Engineer: Which surface of the target, a Paenibacillus diadenosine tetraphosphate hydrolase, does this 94-residue minibinder cover?

The target is MNCKICELHKIQPQAIIQSTEFWIIRNTSSALLPGYCILEPRRHVTTWSDLTSKEIIEMGTLIQEIESRLKFEHHAEKVYVVTISEVVSHLHLHLIPRATGMQLRGLHLIEKAITSN

The starting binder is MSIREKAEDALRRSEEFRKRFEEIKKSPNALKEVSELRIEMYRLVNEILAIIMEFVKYYSGDKELKALVKELVDKTGDLLNEVEDLEAELLRQQ

Predicted structure:
């Protein structure tokens, strides 16, 4: 099985911001969207129903912590949590900050985030 | 379906949603109808995000496809923002 996310985790890229028992948080290095990061399970999980209870609980706690950090450190007014997994089937959640005063929002912001990554 | 066919289909559906939105603005049941439209549009947005990911990964050098994907994003993004803004305004009027 070839999974680019699993391979990336093995290589231990410089982009990893935080690593927990069940999750890895990668920095996207987007200059346009400071703080934009991607939350990925360590285990190769491709569907929500396959996440364990411990994985789900930790995910919720991490989303909360990341949102607080983005609001405090990057002046995010709102944080989008976006998951698609149609091309890369390993689950991954984009945490996209919309800073106070930013004109981009909604699909335009999500598109900018995805294409700048 | 090819990525081009998927994008063309999504654009057609976005244009149909625009027509529906213009009728919703005239409707006595606008709040209910705009909320329903927003939910349906979120499904289309999910498809569009998948199209963007496929384009970026496999087709980023295709200038015609890039223009098509950009048109899709622009029209759908503008409409979704308008839909959400109307819903928010109508909720404030309750």
């Amino acid at each position: 099985m070839n999974c680019k996310i699993c391979e990336l985790h093995k290589i231990q890229p410089q982009a990893i911001i935080q690593s927990t028992e069940f999750w890895i948080i990668r920095n996207t290095s987007s200059a346009l969207l400071p703080g934009y990061c991607i939350l990925e399970p360590r285990r190769h999980v491709t569907t929500w129903s396959d996440l364990t209870s411990k994985e789900i609980i930790e995910m919720g706690t991490l989303i909360q912590e990341i949102e607080s950090r983005l609001k405090f450190e990057h002046h995010a007014e709102k944080v989008y949590v976006v998951t698609i997994s149609e091309v890369v089937s390993h689950l991954h959640l984009h945490l996209i900050p919309r800073a106070t005063g930013m004109q981009l929002r909604g699909l335009h912001l999500i598109e900018k985030a995805i294409t700048s990554n | 379906m090819s990525i081009r066919e998927k994008a063309e289909d999504a654009l057609r559906r976005s244009e149909e949603f625009r027509k529906r939105f213009e009728e919703i603005k005239k409707s006595p049941n606008a709040l209910k109808e705009v909320s329903e439209l927003r939910i349906e549009m979120y499904r289309l947005v999910n498809e569009i995000l998948a199209i963007i990911m496929e384009f970026v990964k496999y087709y980023s050098g295709d200038k015609e496809l890039k223009a098509l994907v950009k048109e899709l994003v622009d029209k759908t993004g503008d409409l979704l923002n308008e839909v959400e803004d109307l819903e928010a305004e109508l909720l404030r009027q309750q």

Analyst: It covers a helical stretch and neighbouring loops. The binder's second helix meets hydrophobic target residues I84, V87, L107, I110 and I114, while its third reaches the more polar R105, H108 and E111. All structures and binding outcomes here are computer predictions, not measurements.

Engineer: Does M53E, in the second helix, help or hurt?

Analyst: It helps, by prediction. Methionine rests against target V87 and I114. Glutamate gives up I114, touches I84 and V87, and hydrogen-bonds to the backbone of E86 and V87. That loop probably rewards a side chain that can accept bonds from its amides. This becomes the best design so far.

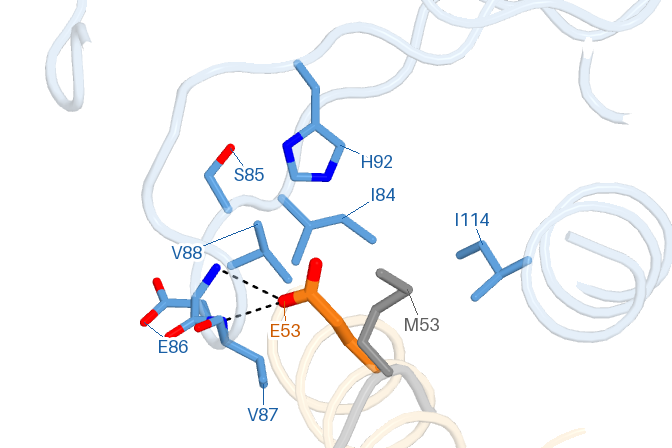
M53E near target I84, E86, V87 and I114, with the old side chain gray, the new one orange and target residues blue. These views use one predicted model apiece and draw its polar contacts as dashes; the discussion ignores those that don't recur across predictions.

Engineer: Would I regret ordering T76D with N81D, in the third helix?

Analyst: Probably; predicted binding gets worse. Position 76 still touches target L107, and D81 adds a salt bridge to its existing contact with R105. A charge beside leucine may cost more than the bridge returns, but the replacements aren't separated. Neither is kept.

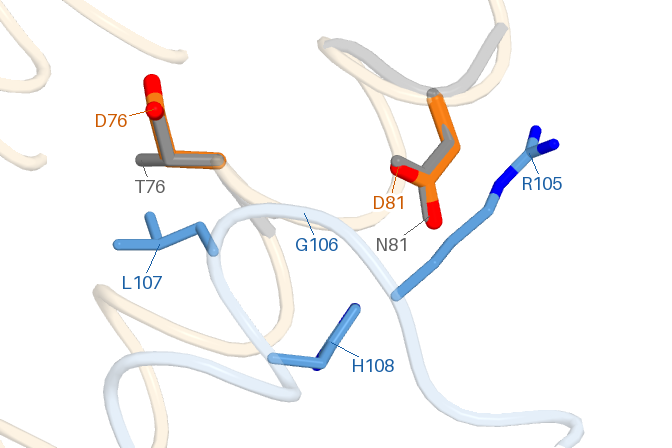
T76D and N81D with target R105, L107 and H108.

Engineer: Is V73L, in the same helix, deleterious?

Analyst: Yes, severely so in the model. Valine lies against target E111, while the leucine design has no reliable placement. The longer side chain may fit poorly there. Valine stays.

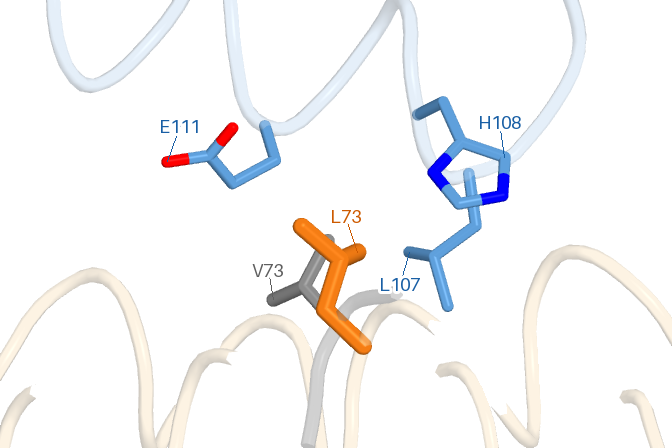
V73L with target L107, H108 and E111.

Engineer: Does V73P help or hurt?

Analyst: It hurts predicted binding badly. Valine's contact with target E111 gives way to an uncertain complex. Proline lacks an amide hydrogen and can bend a helix, which this arrangement may not accommodate. It is set aside.

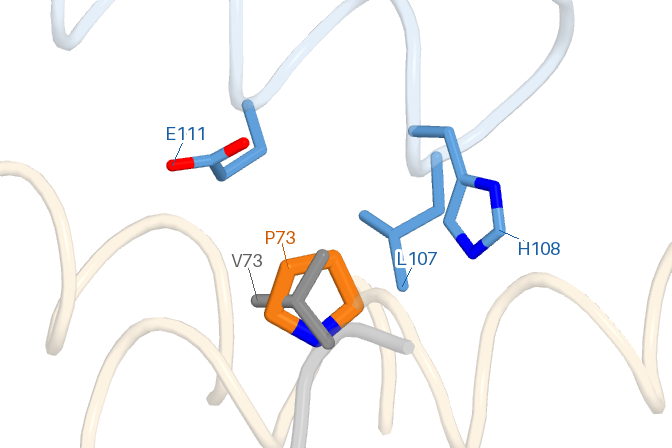
V73P with target L107, H108 and E111.

Engineer: Would I regret pairing A50K with V73P?

Analyst: Probably; expected binding falls steeply. Alanine, in the second helix, touches target E86, so lysine might offer a charge partner, but no convincing complex emerges. V73P already does this alone, so we learn little about lysine. The pair is dropped.

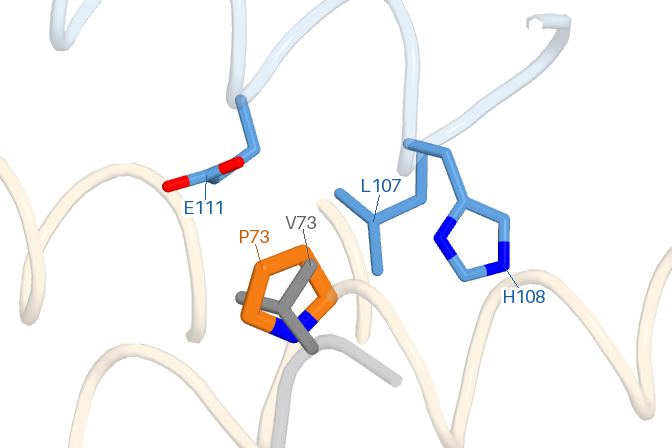
V73P, laid onto the earlier design's pose, with target L107, H108 and E111.

Engineer: Is D78E deleterious?

Analyst: Yes, strongly, as computed. This third-helix aspartate hydrogen-bonds to target H108 through both backbone and side chain. Glutamate keeps the charge but leaves the binder's position unresolved, suggesting that reach matters in this arrangement. Aspartate stays.

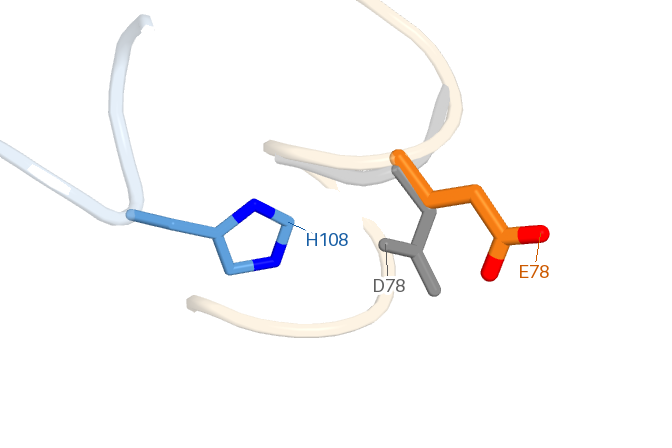
D78E with target H108.

Engineer: Do A50Y, Y58K and D74Y together help or hurt?

Analyst: They hurt greatly, by prediction. Beforehand, binder A50 meets target E86, Y58 meets V87, and D74 grazes H108. Afterwards, the model cannot settle on a placement. Added bulk or the lost ring at 58 could be responsible. None is kept.

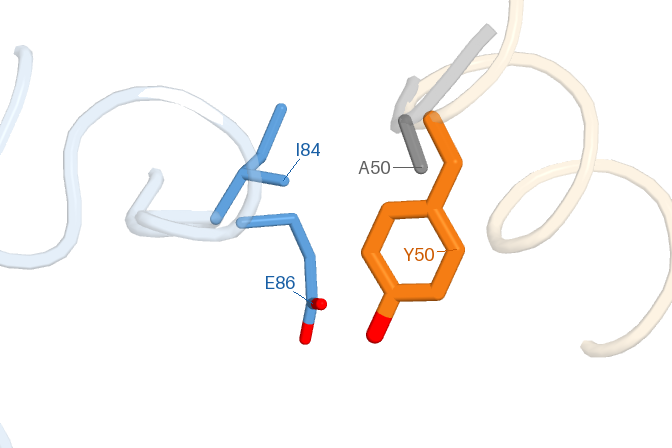
A50Y with target I84 and E86.

Engineer: Would I regret N81Q by itself?

Analyst: Probably; modelled binding is much worse. Asparagine lies against target R105, and glutamine offers the same amide one carbon farther out, yet yields no dependable complex. That single contact doesn't explain so large a loss. Asparagine stays.

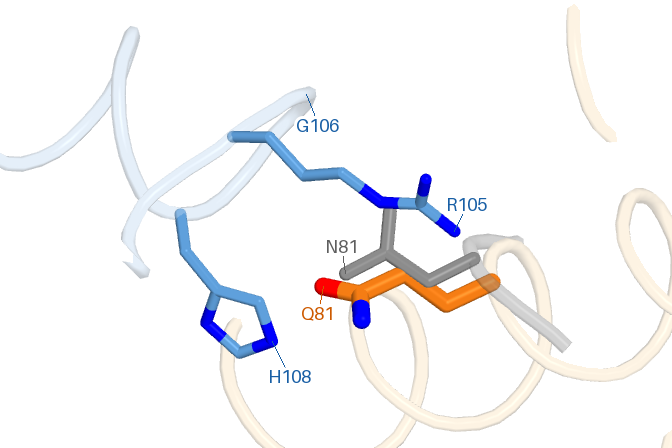
N81Q with target R105, G106 and H108.

Engineer: Is the combination of V45Y, A50G and D78S deleterious?

Analyst: Yes, with a large predicted loss. Binder V45 only brushes target L107, A50 touches E86, and D78 bonds to H108. The new contacts can't be trusted. Glycine may loosen the helix, serine may fall short, or tyrosine may crowd the interface. All are discarded.

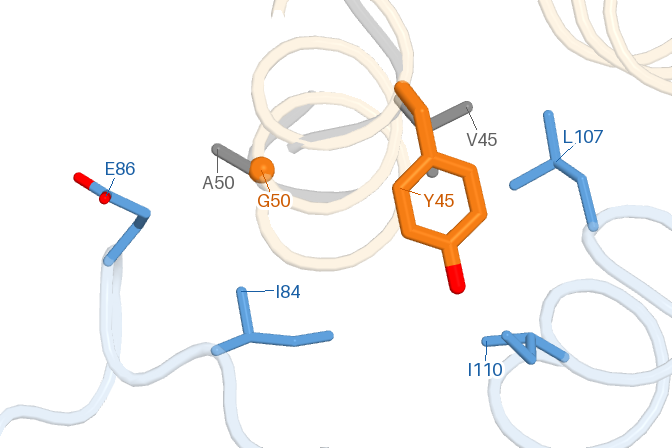
A50G and V45Y with target I84, E86, L107 and I110.

Engineer: Do E53W, D74N and D85E help or hurt?

Analyst: They hurt sharply in the prediction, leaving no clear binding arrangement. Tryptophan cannot reproduce glutamate's bonds to the target's loop backbone. The other replacements neutralize a residue grazing target H108 and lengthen the salt-bridge partner of R105. The cause isn't isolated, and none carries forward.

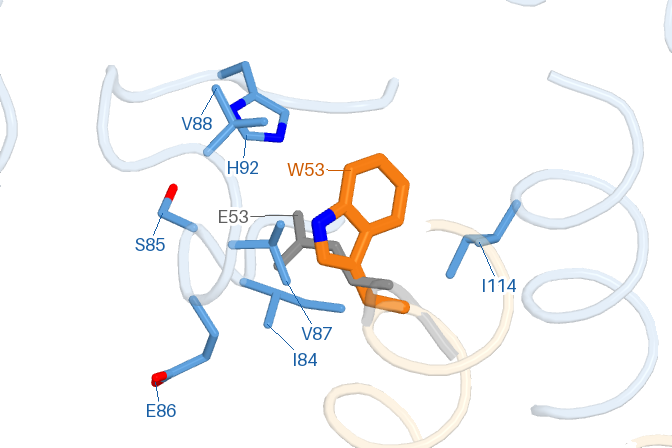
E53W with target I84, E86, V87, H92 and I114.

Engineer: Would I regret E53G with D85E?

Analyst: Probably; expected binding is far poorer, with no credible placement. Glycine removes the side chain holding target E86 and V87. However, this design shares D85E with the previous one, so a disturbed bridge to target R105 could also matter. We keep neither.

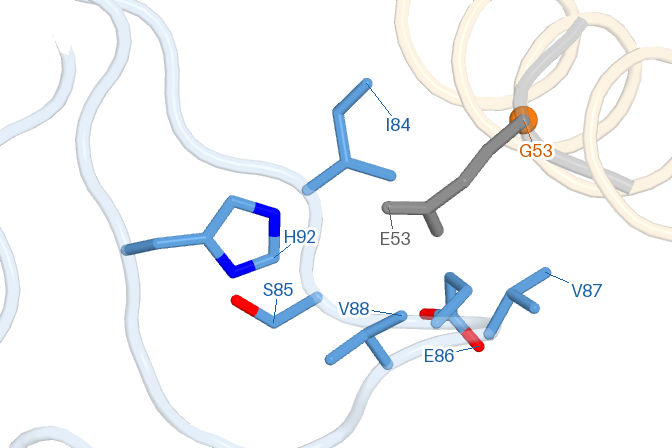
E53G with target I84, E86, V87 and H92.

Engineer: Are L49R, E53D and D78E deleterious together?

Analyst: Yes, heavily, in the model, and the complex is undefined. Arginine puts charge where second-helix leucine meets target I84 and I110, and aspartate shortens the reach toward the loop backbone. D78E alone already causes such a loss, so neither can be judged. The set is dropped.

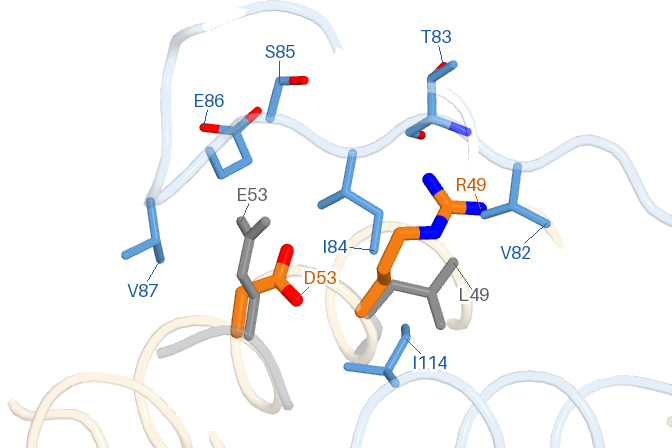
L49R and E53D, laid onto the earlier design's pose, with target I84, E86, V87 and I114.

Engineer: Do A50E, E53I and V73H help or hurt?

Analyst: They hurt considerably, as computed, and no firm placement remains. Position 50 brings an acid toward target E86, isoleucine cannot make glutamate's loop bonds, and histidine adds bulk by target E111. Any could contribute. M53E alone remains the best design so far.

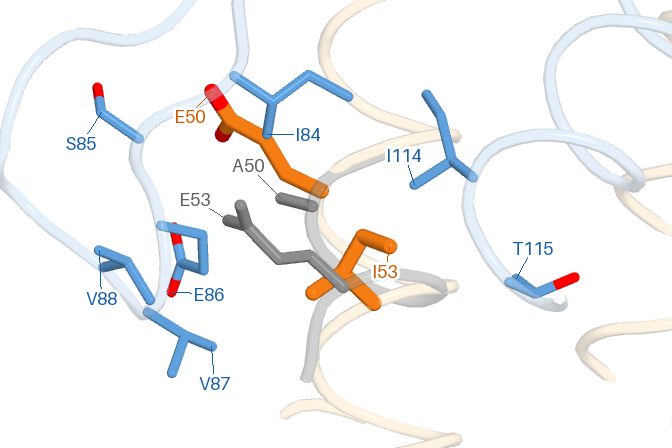
E53I and A50E with target I84, E86, V87 and I114.

Engineer: Would I regret K57Y, V73P and D78E together?

Analyst: No, predicted binding improves, and the binder shifts. Second-helix K57 touches target V87 but sits near the like-charged K4. Tyrosine removes that repulsion, nestles against target K4, I5, L8 and V88, and hydrogen-bonds to R26. P73 adds target K112 to its E111 contact, while E78 only skims H108.

Elsewhere, binder Y42 gains target L107 as I48 leaves it, V45 and L49 gain E111, and E53 loses its loop backbone bonds. Since V73P and D78E each hurt alone, tyrosine plausibly supports an arrangement that tolerates them, though it is never tested alone. This is now the best design so far.

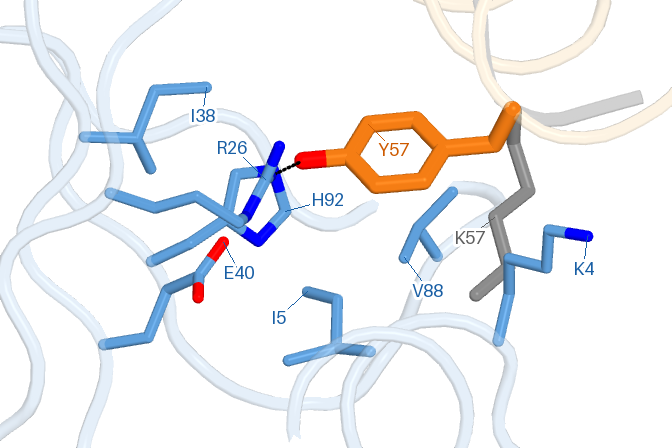
K57Y, with the old binder laid onto the new pose, near target K4, I5, R26 and V88.

Engineer: Is combining P73V, D74G and E78N deleterious?

Analyst: Yes, very, by prediction, with no trustworthy complex. Binder D74 now hydrogen-bonds to target H108 and forms a salt bridge with K112, and glycine can replace neither side-chain interaction. Proline's fit against target E111 and K112 may matter too, while E78 has little contact to lose. None is retained.

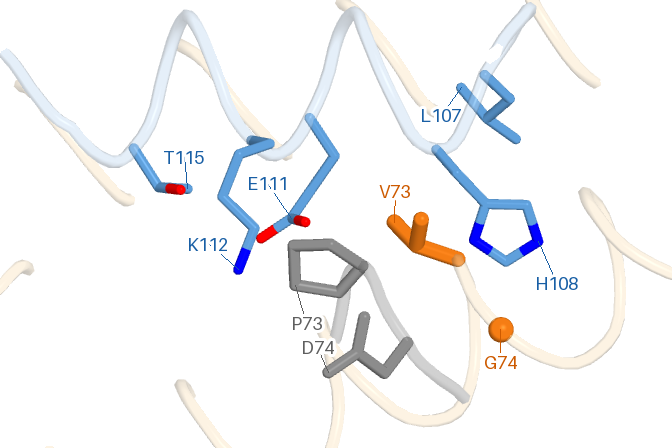
P73V and D74G with target H108, E111, K112 and T115.

Engineer: Do T76D and N81D help or hurt on this background?

Analyst: They help greatly in the model. N81 only brushes target R105 and H108, whereas D81 rests against H108 and hydrogen-bonds to it. Binder P73 and G77 gain backbone bonds to H108, though D74 loses its bond there, and I48 takes up contact with target E111 as V45 lets go.

Position 76 looks less favorable, trading threonine's hydrogen bond to target E111 for a nearby like charge. Better seating around H108 may outweigh that, but credit belongs to the pair. It becomes the best design so far, despite hurting before the binder shifted.

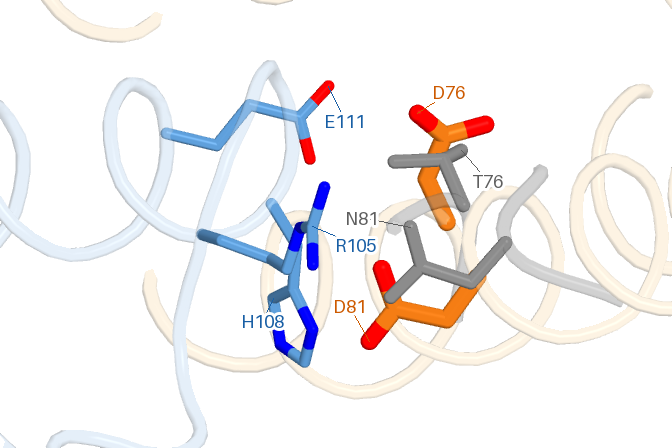
T76D and N81D with target R105, H108 and E111.

Engineer: Would I regret E54M, Y57D and G77Y?

Analyst: Probably; predicted binding drops a long way, and the placement becomes uncertain. Binder E54 touches target V87, Y57 covers K4, I5, L8 and V88, and G77 bonds through its backbone to H108 and E111. Losing the ring at 57 or crowding the close approach at 77 are plausible, unseparated causes. All are left out.

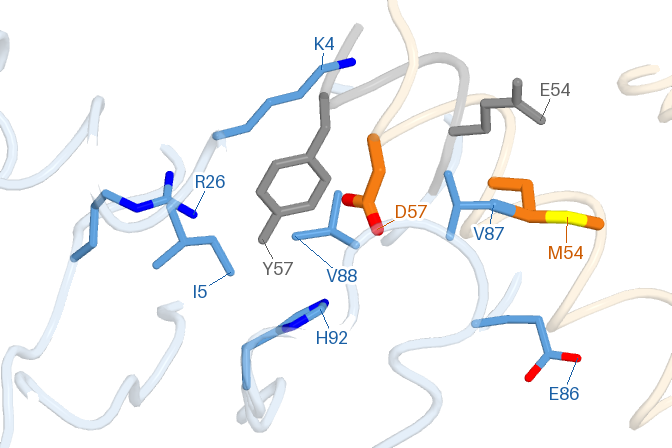
Y57D and E54M with target K4, I5, V87 and V88.

Engineer: Which design is best overall?

Analyst: The one carrying M53E, K57Y, V73P, T76D, D78E and N81D. Its interface is confidently modelled, and its predicted binding is far better than the start's.

Its sequence is MSIREKAEDALRRSEEFRKRFEEIKKSPNALKEVSELRIEMYRLVNEILAIIEEFVYYYSGDKELKALVKELPDKDGELLDEVEDLEAELLRQQ

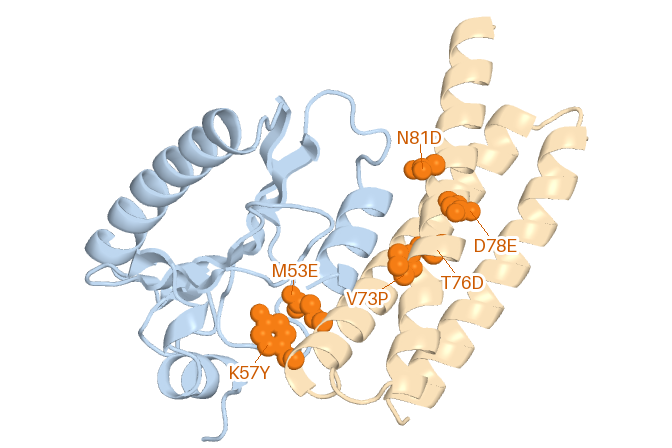
The final complex, with the target pale blue, the binder pale orange and side chains that differ from the start as orange spheres.

Engineer: What does this target want from a binder?

Analyst: The predictions favor hydrophobic side chains at binder positions 42, 45, 49 and 52, covering target L107, I84, I110 and I114, and tyrosine at 57 against the K4, I5, L8 and V88 patch. They favor glutamate at 53, the only improvement isolated by a single replacement, which ultimately hydrogen-bonds to target H92 and H94.

Along the third helix, they favor P73 and a small G77 bringing the backbone close to target H108, with aspartates at 74 for target K112 and at 81 for H108. D76 is carried along without evidence of its own benefit.

They argue for avoiding like charge at 57 and for caution with bulk at 50, 73 or 77 or losing the acids at 53 and 74, though most of that evidence comes from combined replacements. Preferences also depend on how the binder sits: V73P, D78E and the T76D and N81D pair all lower predicted binding in the earlier arrangement, yet belong to the best design.